# Tuning a nanobody against a Wallemia transport protein particle component

The target is a transport protein particle component from the fungus Wallemia, possibly just one domain of it. The site spans several helices, rich in both acidic and hydrophobic side chains, and a neighbouring strand.

Target sequence: MSKSSLNLSRNSASNARSSTSVDNNVAVDSVLNDLLTIELIPTLRTSTEEEMKRDDRDITEESVDEELTKKLKHVGTSIGHTVAERIKQTREPLNDNLEVIKLLCKEIWTFIYGKQLDNLRTNHKGTFVLHDNSYRPLVNLSSSDESASKRMSIFLSIQLGIIQGCLSAFNLSSQVSCDVSALPGCTFQVKLVD

Starting nanobody (VHH): QVQLVESGGGLVQPGGSLRLSCVASGFRVSSSAINWFRQAPGKEREFVAGVSNLINITYYADSVKGRFTVSRDDAKNTVYLQMNSLKPEDTGVYYCKRIFLYSDNSLWGQGTQVTVSS

Every structure and effect on binding here is a model's plausible guess, and none has been measured. Residues are numbered sequentially along each chain, without an antibody scheme. All changes are in the binder, and each candidate is compared with the parent, the best design so far.

## R28→K, I55→V and Y102→F

Q: Do R28→K, I55→V and Y102→F together improve complementarity with the target?

A: No, predicted binding is about unchanged, and the parent stays. Position 28 in CDR1 makes no lasting contact either way. In CDR2, I55 lies against target S153, L156, S157 and L160, whereas valine only grazes L160. In CDR3, phenylalanine keeps the ring's hydrophobic contacts, losing a hydrogen bond to target T69 but adding a backbone one to D65.

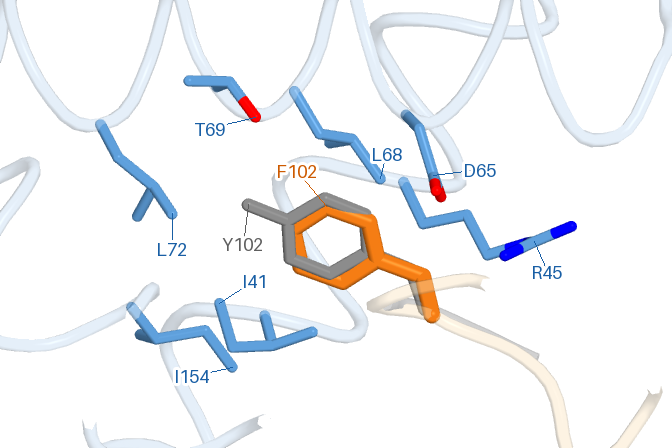
Y102→F near target I41, L68, T69 and I154, with the old side chain gray, the new one orange and target residues blue. Only one of the repeated predictions is pictured each time, with dashes for its possible hydrogen bonds; a bond that most other predictions lack is treated as absent in the text.

## N56→P

Q: How does N56→P in CDR2 change affinity for the target?

A: It probably raises it, and this candidate becomes the parent. Asparagine hardly reaches target C178; proline rests on S177 and forms a backbone-to-backbone hydrogen bond with C178. Proline restricts backbone rotation, which may hold the loop in a shape suited to the target strand. Binder N53 also gains a hydrogen bond to target T69.

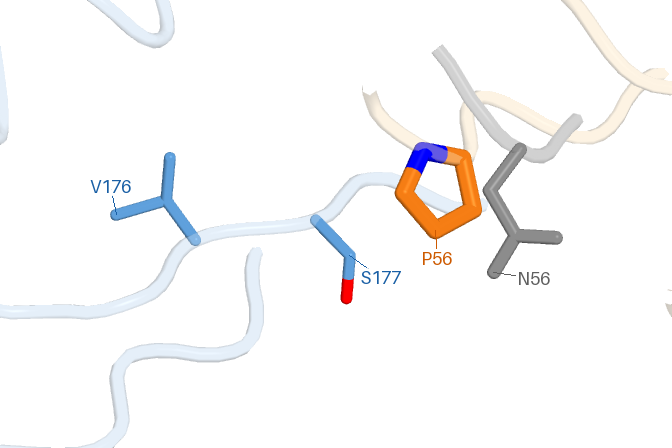
N56→P beside target V176 and S177.

## F100→Y

Q: Could F100→Y in CDR3 weaken the interaction?

A: Yes, it likely weakens it greatly, so the parent stays. F100 lies against target E61, E62 and D65, with its backbone hydrogen-bonded to K150. A hydroxyl might seem to suit these acids, but the tyrosine variant cannot be placed reliably, leaving the cause unclear.

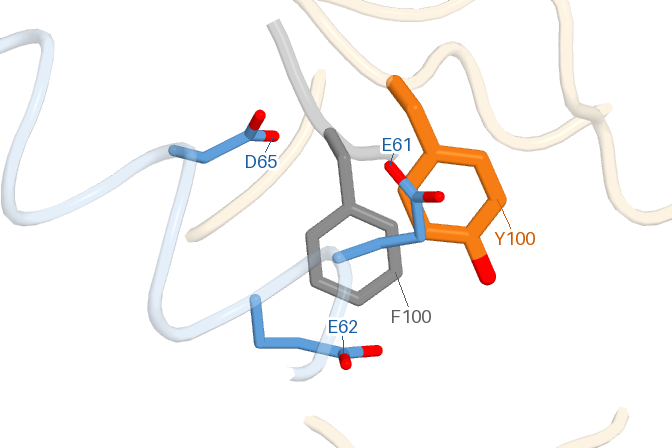
F100→Y with target E61, E62 and D65.

## I55→V

Q: Would I55→V alone hurt the binder's grip?

A: Yes, it is predicted to weaken binding, and I55 is retained. Isoleucine touches target K73 and L160, while the shorter valine touches S157 instead. Binder R28 loses a salt bridge to target E66, and binder N53 its bond to T69, suggesting that the fit of this parent shifts more widely.

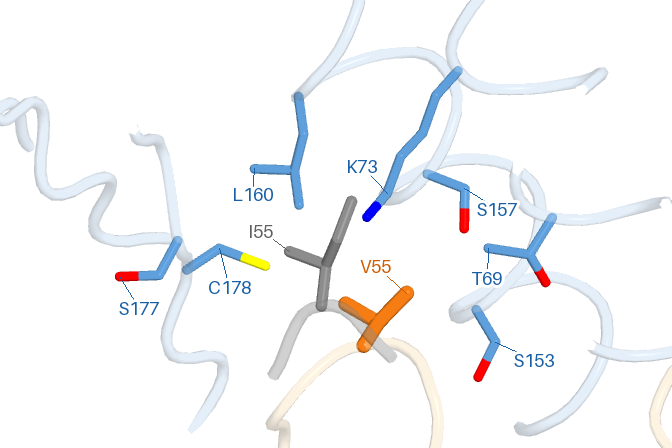
I55→V among target K73, S157 and L160.

## N53→Q

Q: How would binding shift if CDR2 took on N53→Q?

A: It would likely weaken sharply, and the parent stands. Glutamine still hydrogen-bonds to target T69 but no longer nestles against it. Binder P56 and I57 lose contact with target S177 and S153, respectively, so the extra methylene may displace the loop.

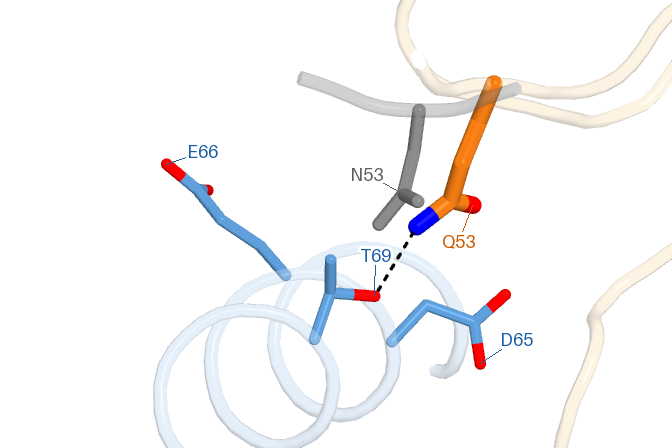
N53→Q near target D65, E66 and T69.

## N53→T, K97→R and Y102→M

Q: Do N53→T, K97→R and Y102→M improve the fit?

A: No, predicted binding is far worse, and none is kept. In the parent, N53 bonds to target T69, K97 in CDR3 forms a salt bridge with target E146, and Y102 sits against target I41, L68 and I154. The candidate has no trustworthy pose, and no single change can be blamed.

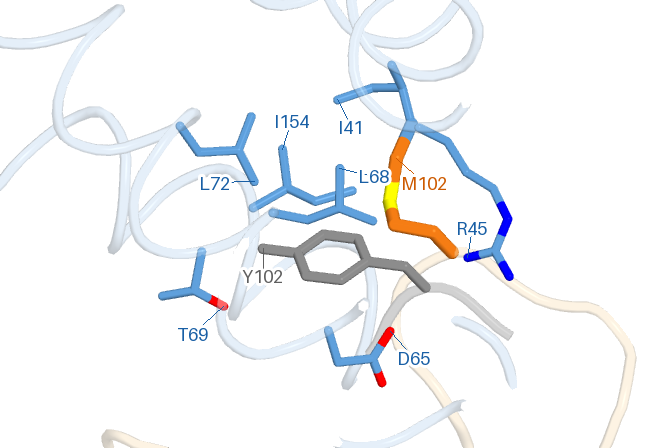
Y102→M with target I41, L68 and I154.

## N105→S

Q: What does N105→S in CDR3 do to affinity?

A: It probably raises it, giving a new parent. Here asparagine merely touches target E61, whereas serine hydrogen-bonds to it. The short hydroxyl side chain seems well placed to donate to that carboxylate.

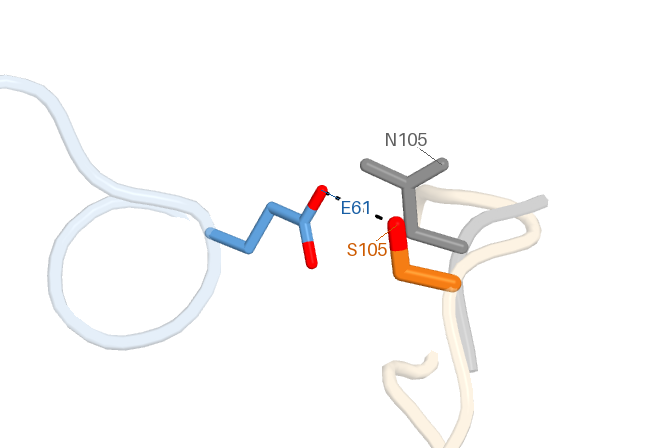
N105→S beside target E61.

## Y102→F

Q: Could Y102→F alone weaken the interaction?

A: Yes, it likely does, so tyrosine stays. Phenylalanine preserves contact with target I41, D65, L68 and I154, and the backbone bonds to R45 and D65, but misses L72. That lost reach may matter in this parent, where the hydroxyl has no hydrogen bond to the target to lose.

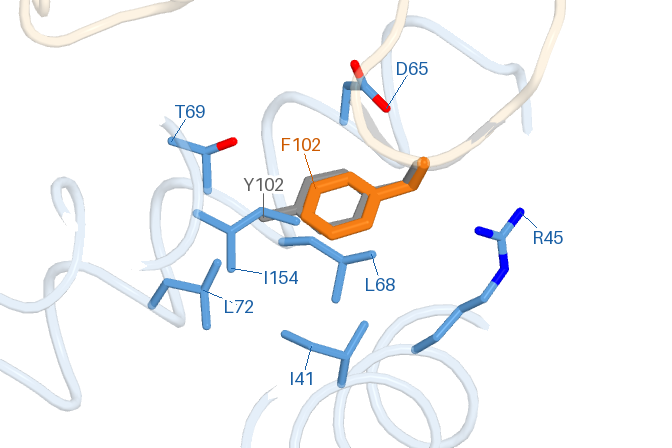
Y102→F among target I41, L68, L72 and I154.

## I57→V

Q: Would I57→V in CDR2 loosen the binder's hold?

A: Yes, modelled binding is much weaker, and the change is dropped. Isoleucine contacts target S153, L156, L160 and C178, bridging helix and strand; valine meets M152 and V180 instead. Binder R28, N53 and I55 also lose contacts, so the cost may come from a broader rearrangement.

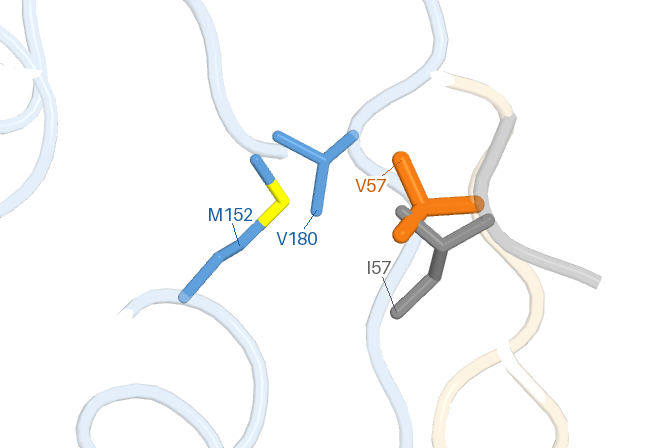
I57→V near target M152 and V180, with the old binder laid onto the new pose.

## Y102→W

Q: How would binding respond to Y102→W?

A: It would likely weaken greatly, and the parent remains. Tryptophan touches the same target residues as tyrosine but loses the backbone bond to D65, while binder I57 leaves target S153. The larger ring may push the backbone out of position.

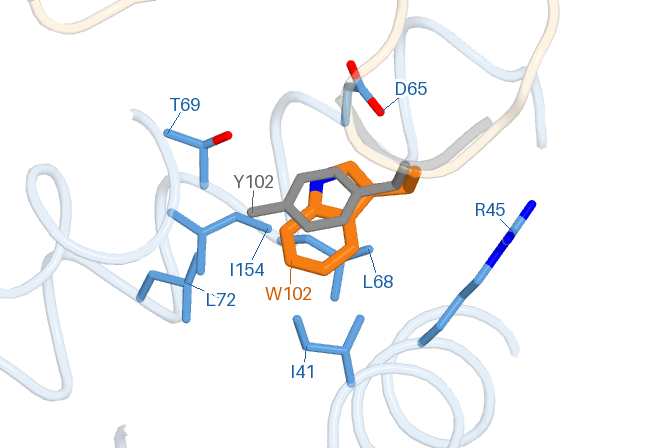
Y102→W among target I41, D65, L68 and I154.

## I57→L

Q: Does I57→L improve complementarity?

A: No, computed binding is far worse, so isoleucine stays. Leucine keeps target S153, L156 and C178 but trades L160 for V180. Binder R28 and N53 again lose their links to target E66 and T69. The two isomers differ in branching, so shape may matter more than size here.

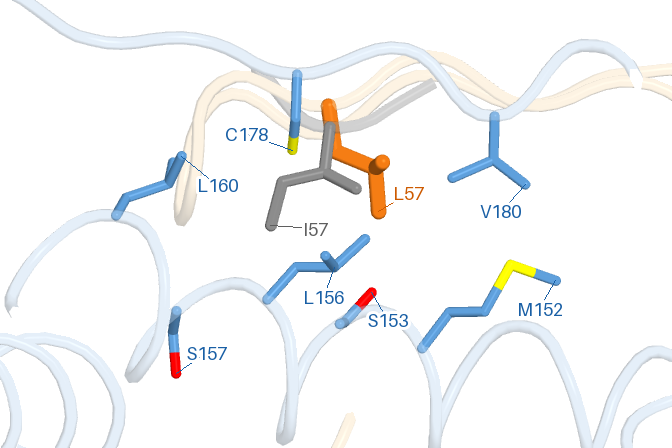
I57→L among target L156, L160, C178 and V180.

## S52→N, I55→V and Y102→F

Q: How do S52→N, I55→V and Y102→F change affinity?

A: Together they probably raise it, and all three pass into the new parent. In CDR2, serine scarcely meets target S153, while asparagine reaches it with a hydrogen bond. V55 now contacts target S153, L156 and L160 and bonds through its backbone to K73. F102 again misses target L72.

Since I55→V and Y102→F each fared worse alone, N52 is a plausible contributor, but no candidate isolates it.

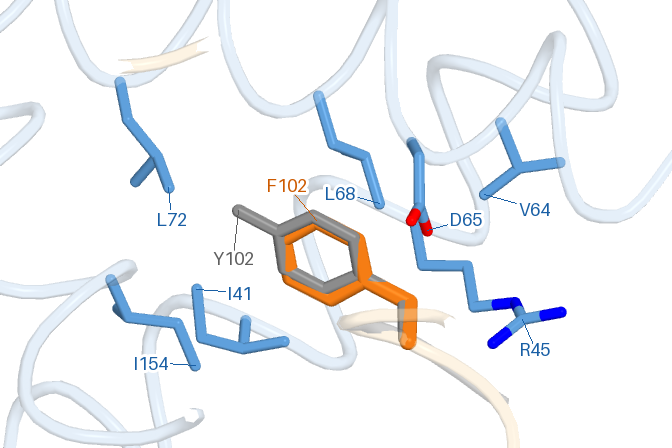
Y102→F among target I41, D65, L68 and I154.

## P56→T, I57→V and T58→L

Q: Could P56→T, I57→V and T58→L in CDR2 weaken the interaction?

A: Yes, they likely weaken it severely, and none is adopted. The backbone bonds to the target strand survive, but L58 cannot replace threonine's hydrogen bond to target D179. V57 retains only target L156, and binder V55 loses K73, S153 and L156 on the target. Strand pairing alone seems insufficient.

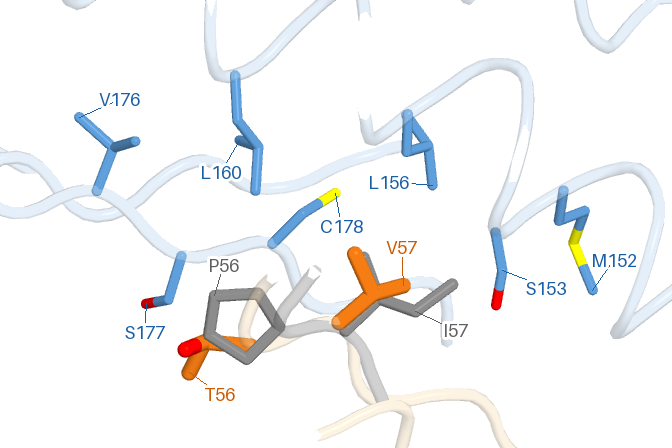
I57→V and P56→T near target L156, S177 and C178.

## N35→K, I57→V and D104→L

Q: Would N35→K, I57→V and D104→L hurt the grip?

A: Yes, predicted binding falls steeply, leaving the parent in place. In CDR1, N35 hydrogen-bonds to target E146; lysine, despite its complementary charge, bonds to S149 instead. V57 gives up target M152 and S153 and gains C178. Position 104 in CDR3 only brushes target K150 either way. Framework F37 also leaves target E146, so disruption around that glutamate may contribute.

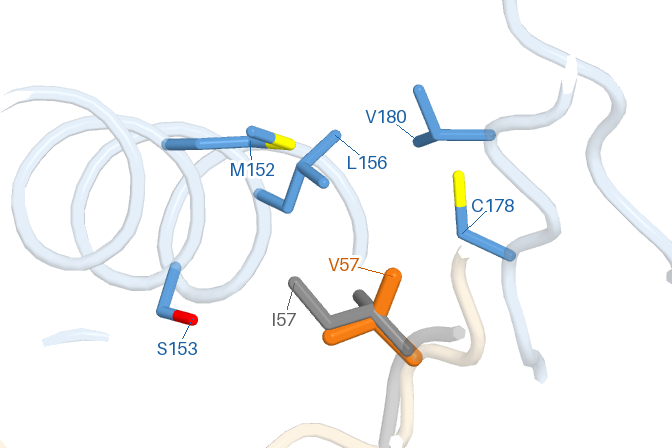
I57→V near target M152, S153, L156 and C178.

## I57→V in the N52 parent

Q: How would binding shift with I57→V alone in this parent?

A: It would probably barely shift, and the parent is kept. Valine holds target S153 and L156 and swaps M152 for C178, though binder N52 loses its bond to target S153. The earlier penalty therefore seems to depend on context, and valine alone is unlikely to explain the previous two results.

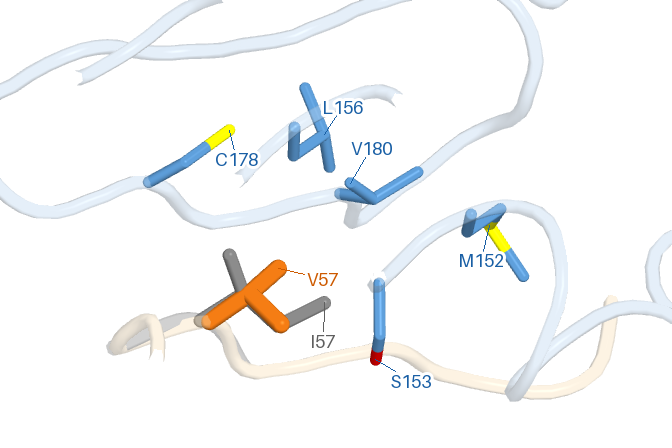
I57→V among target M152, S153, L156 and C178.

## F102→Q

Q: Does F102→Q improve the match at the interface?

A: No, binding is predicted to be much worse, and F102 stays. Glutamine hydrogen-bonds to target D65 and touches R45 and V64, but abandons I41, L68 and I154 along with the backbone bonds. A polar side chain apparently cannot stand in for the ring in this hydrophobic pocket.

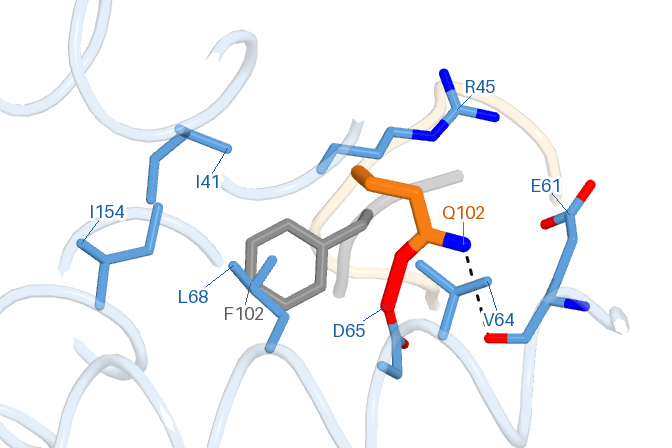
F102→Q among target I41, D65, L68 and I154.

## P56→G, I57→L and F100→Y

Q: What do P56→G, I57→L and F100→Y do to affinity?

A: They probably lower it greatly, and the parent is retained. The binder shifts position, with flexible G56 losing the backbone bond to target C178 and L57 leaving target S153 and L156. Y100 gains a hydrogen bond to target E62 but loses D65 and the backbone bond to K150. Any of the three could contribute.

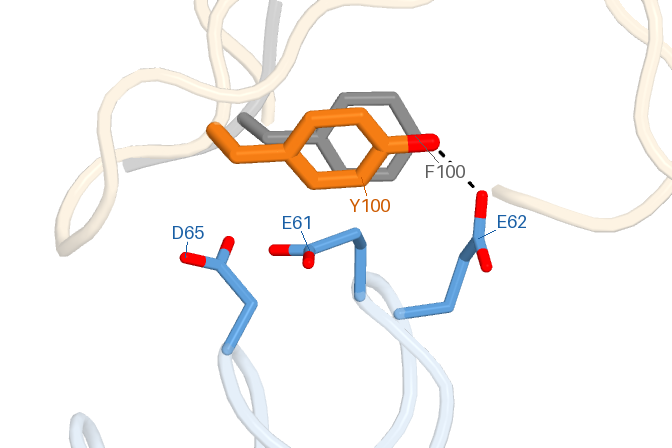
F100→Y near target E61, E62 and D65.

## The resulting design

The best design carries S52→N, I55→V, N56→P, Y102→F and N105→S. Its predicted binding is far better than the start's, and its interface is modelled with confidence.

Final sequence: QVQLVESGGGLVQPGGSLRLSCVASGFRVSSSAINWFRQAPGKEREFVAGVNNLVPITYYADSVKGRFTVSRDDAKNTVYLQMNSLKPEDTGVYYCKRIFLFSDSSLWGQGTQVTVSS

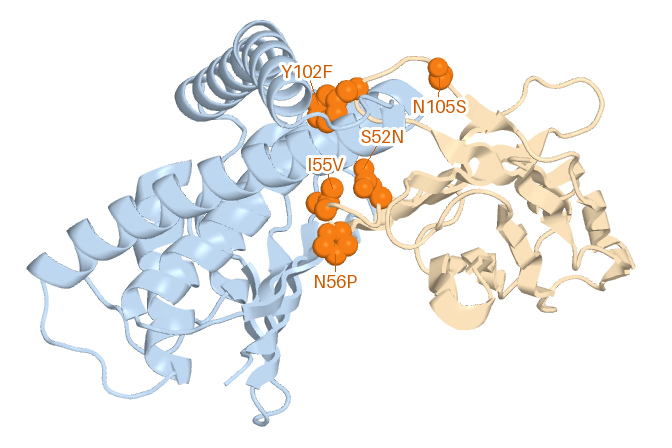
The final complex, with the target pale blue, the binder pale orange and side chains that differ from the start as orange spheres.

## What this target wants

In CDR2, the predictions favor proline at 56 and backbone pairing with target C178 and V180, with binder T58 bonding to target D179. They favor branched hydrophobic side chains at 55 and 57 against the helix bearing target L156, with isoleucine the safer choice at 57. Asparagine at 52 supplies a bond to target S153, though it was tried only in combination.

In CDR3, they favor a six-membered aromatic ring at 102 against target I41, L68 and I154, phenylalanine at 100, and a small hydrogen-bond donor at 105 facing target E61. Binder K97 and R98 complement the charges of target E146 and E62.

The models argue against tryptophan or glutamine at 102, tyrosine at 100, glutamine at 53 and leucine at 57. Valine at 55 or 57 and phenylalanine at 102 give different predictions in different company, so each needs judging in the design that will carry it.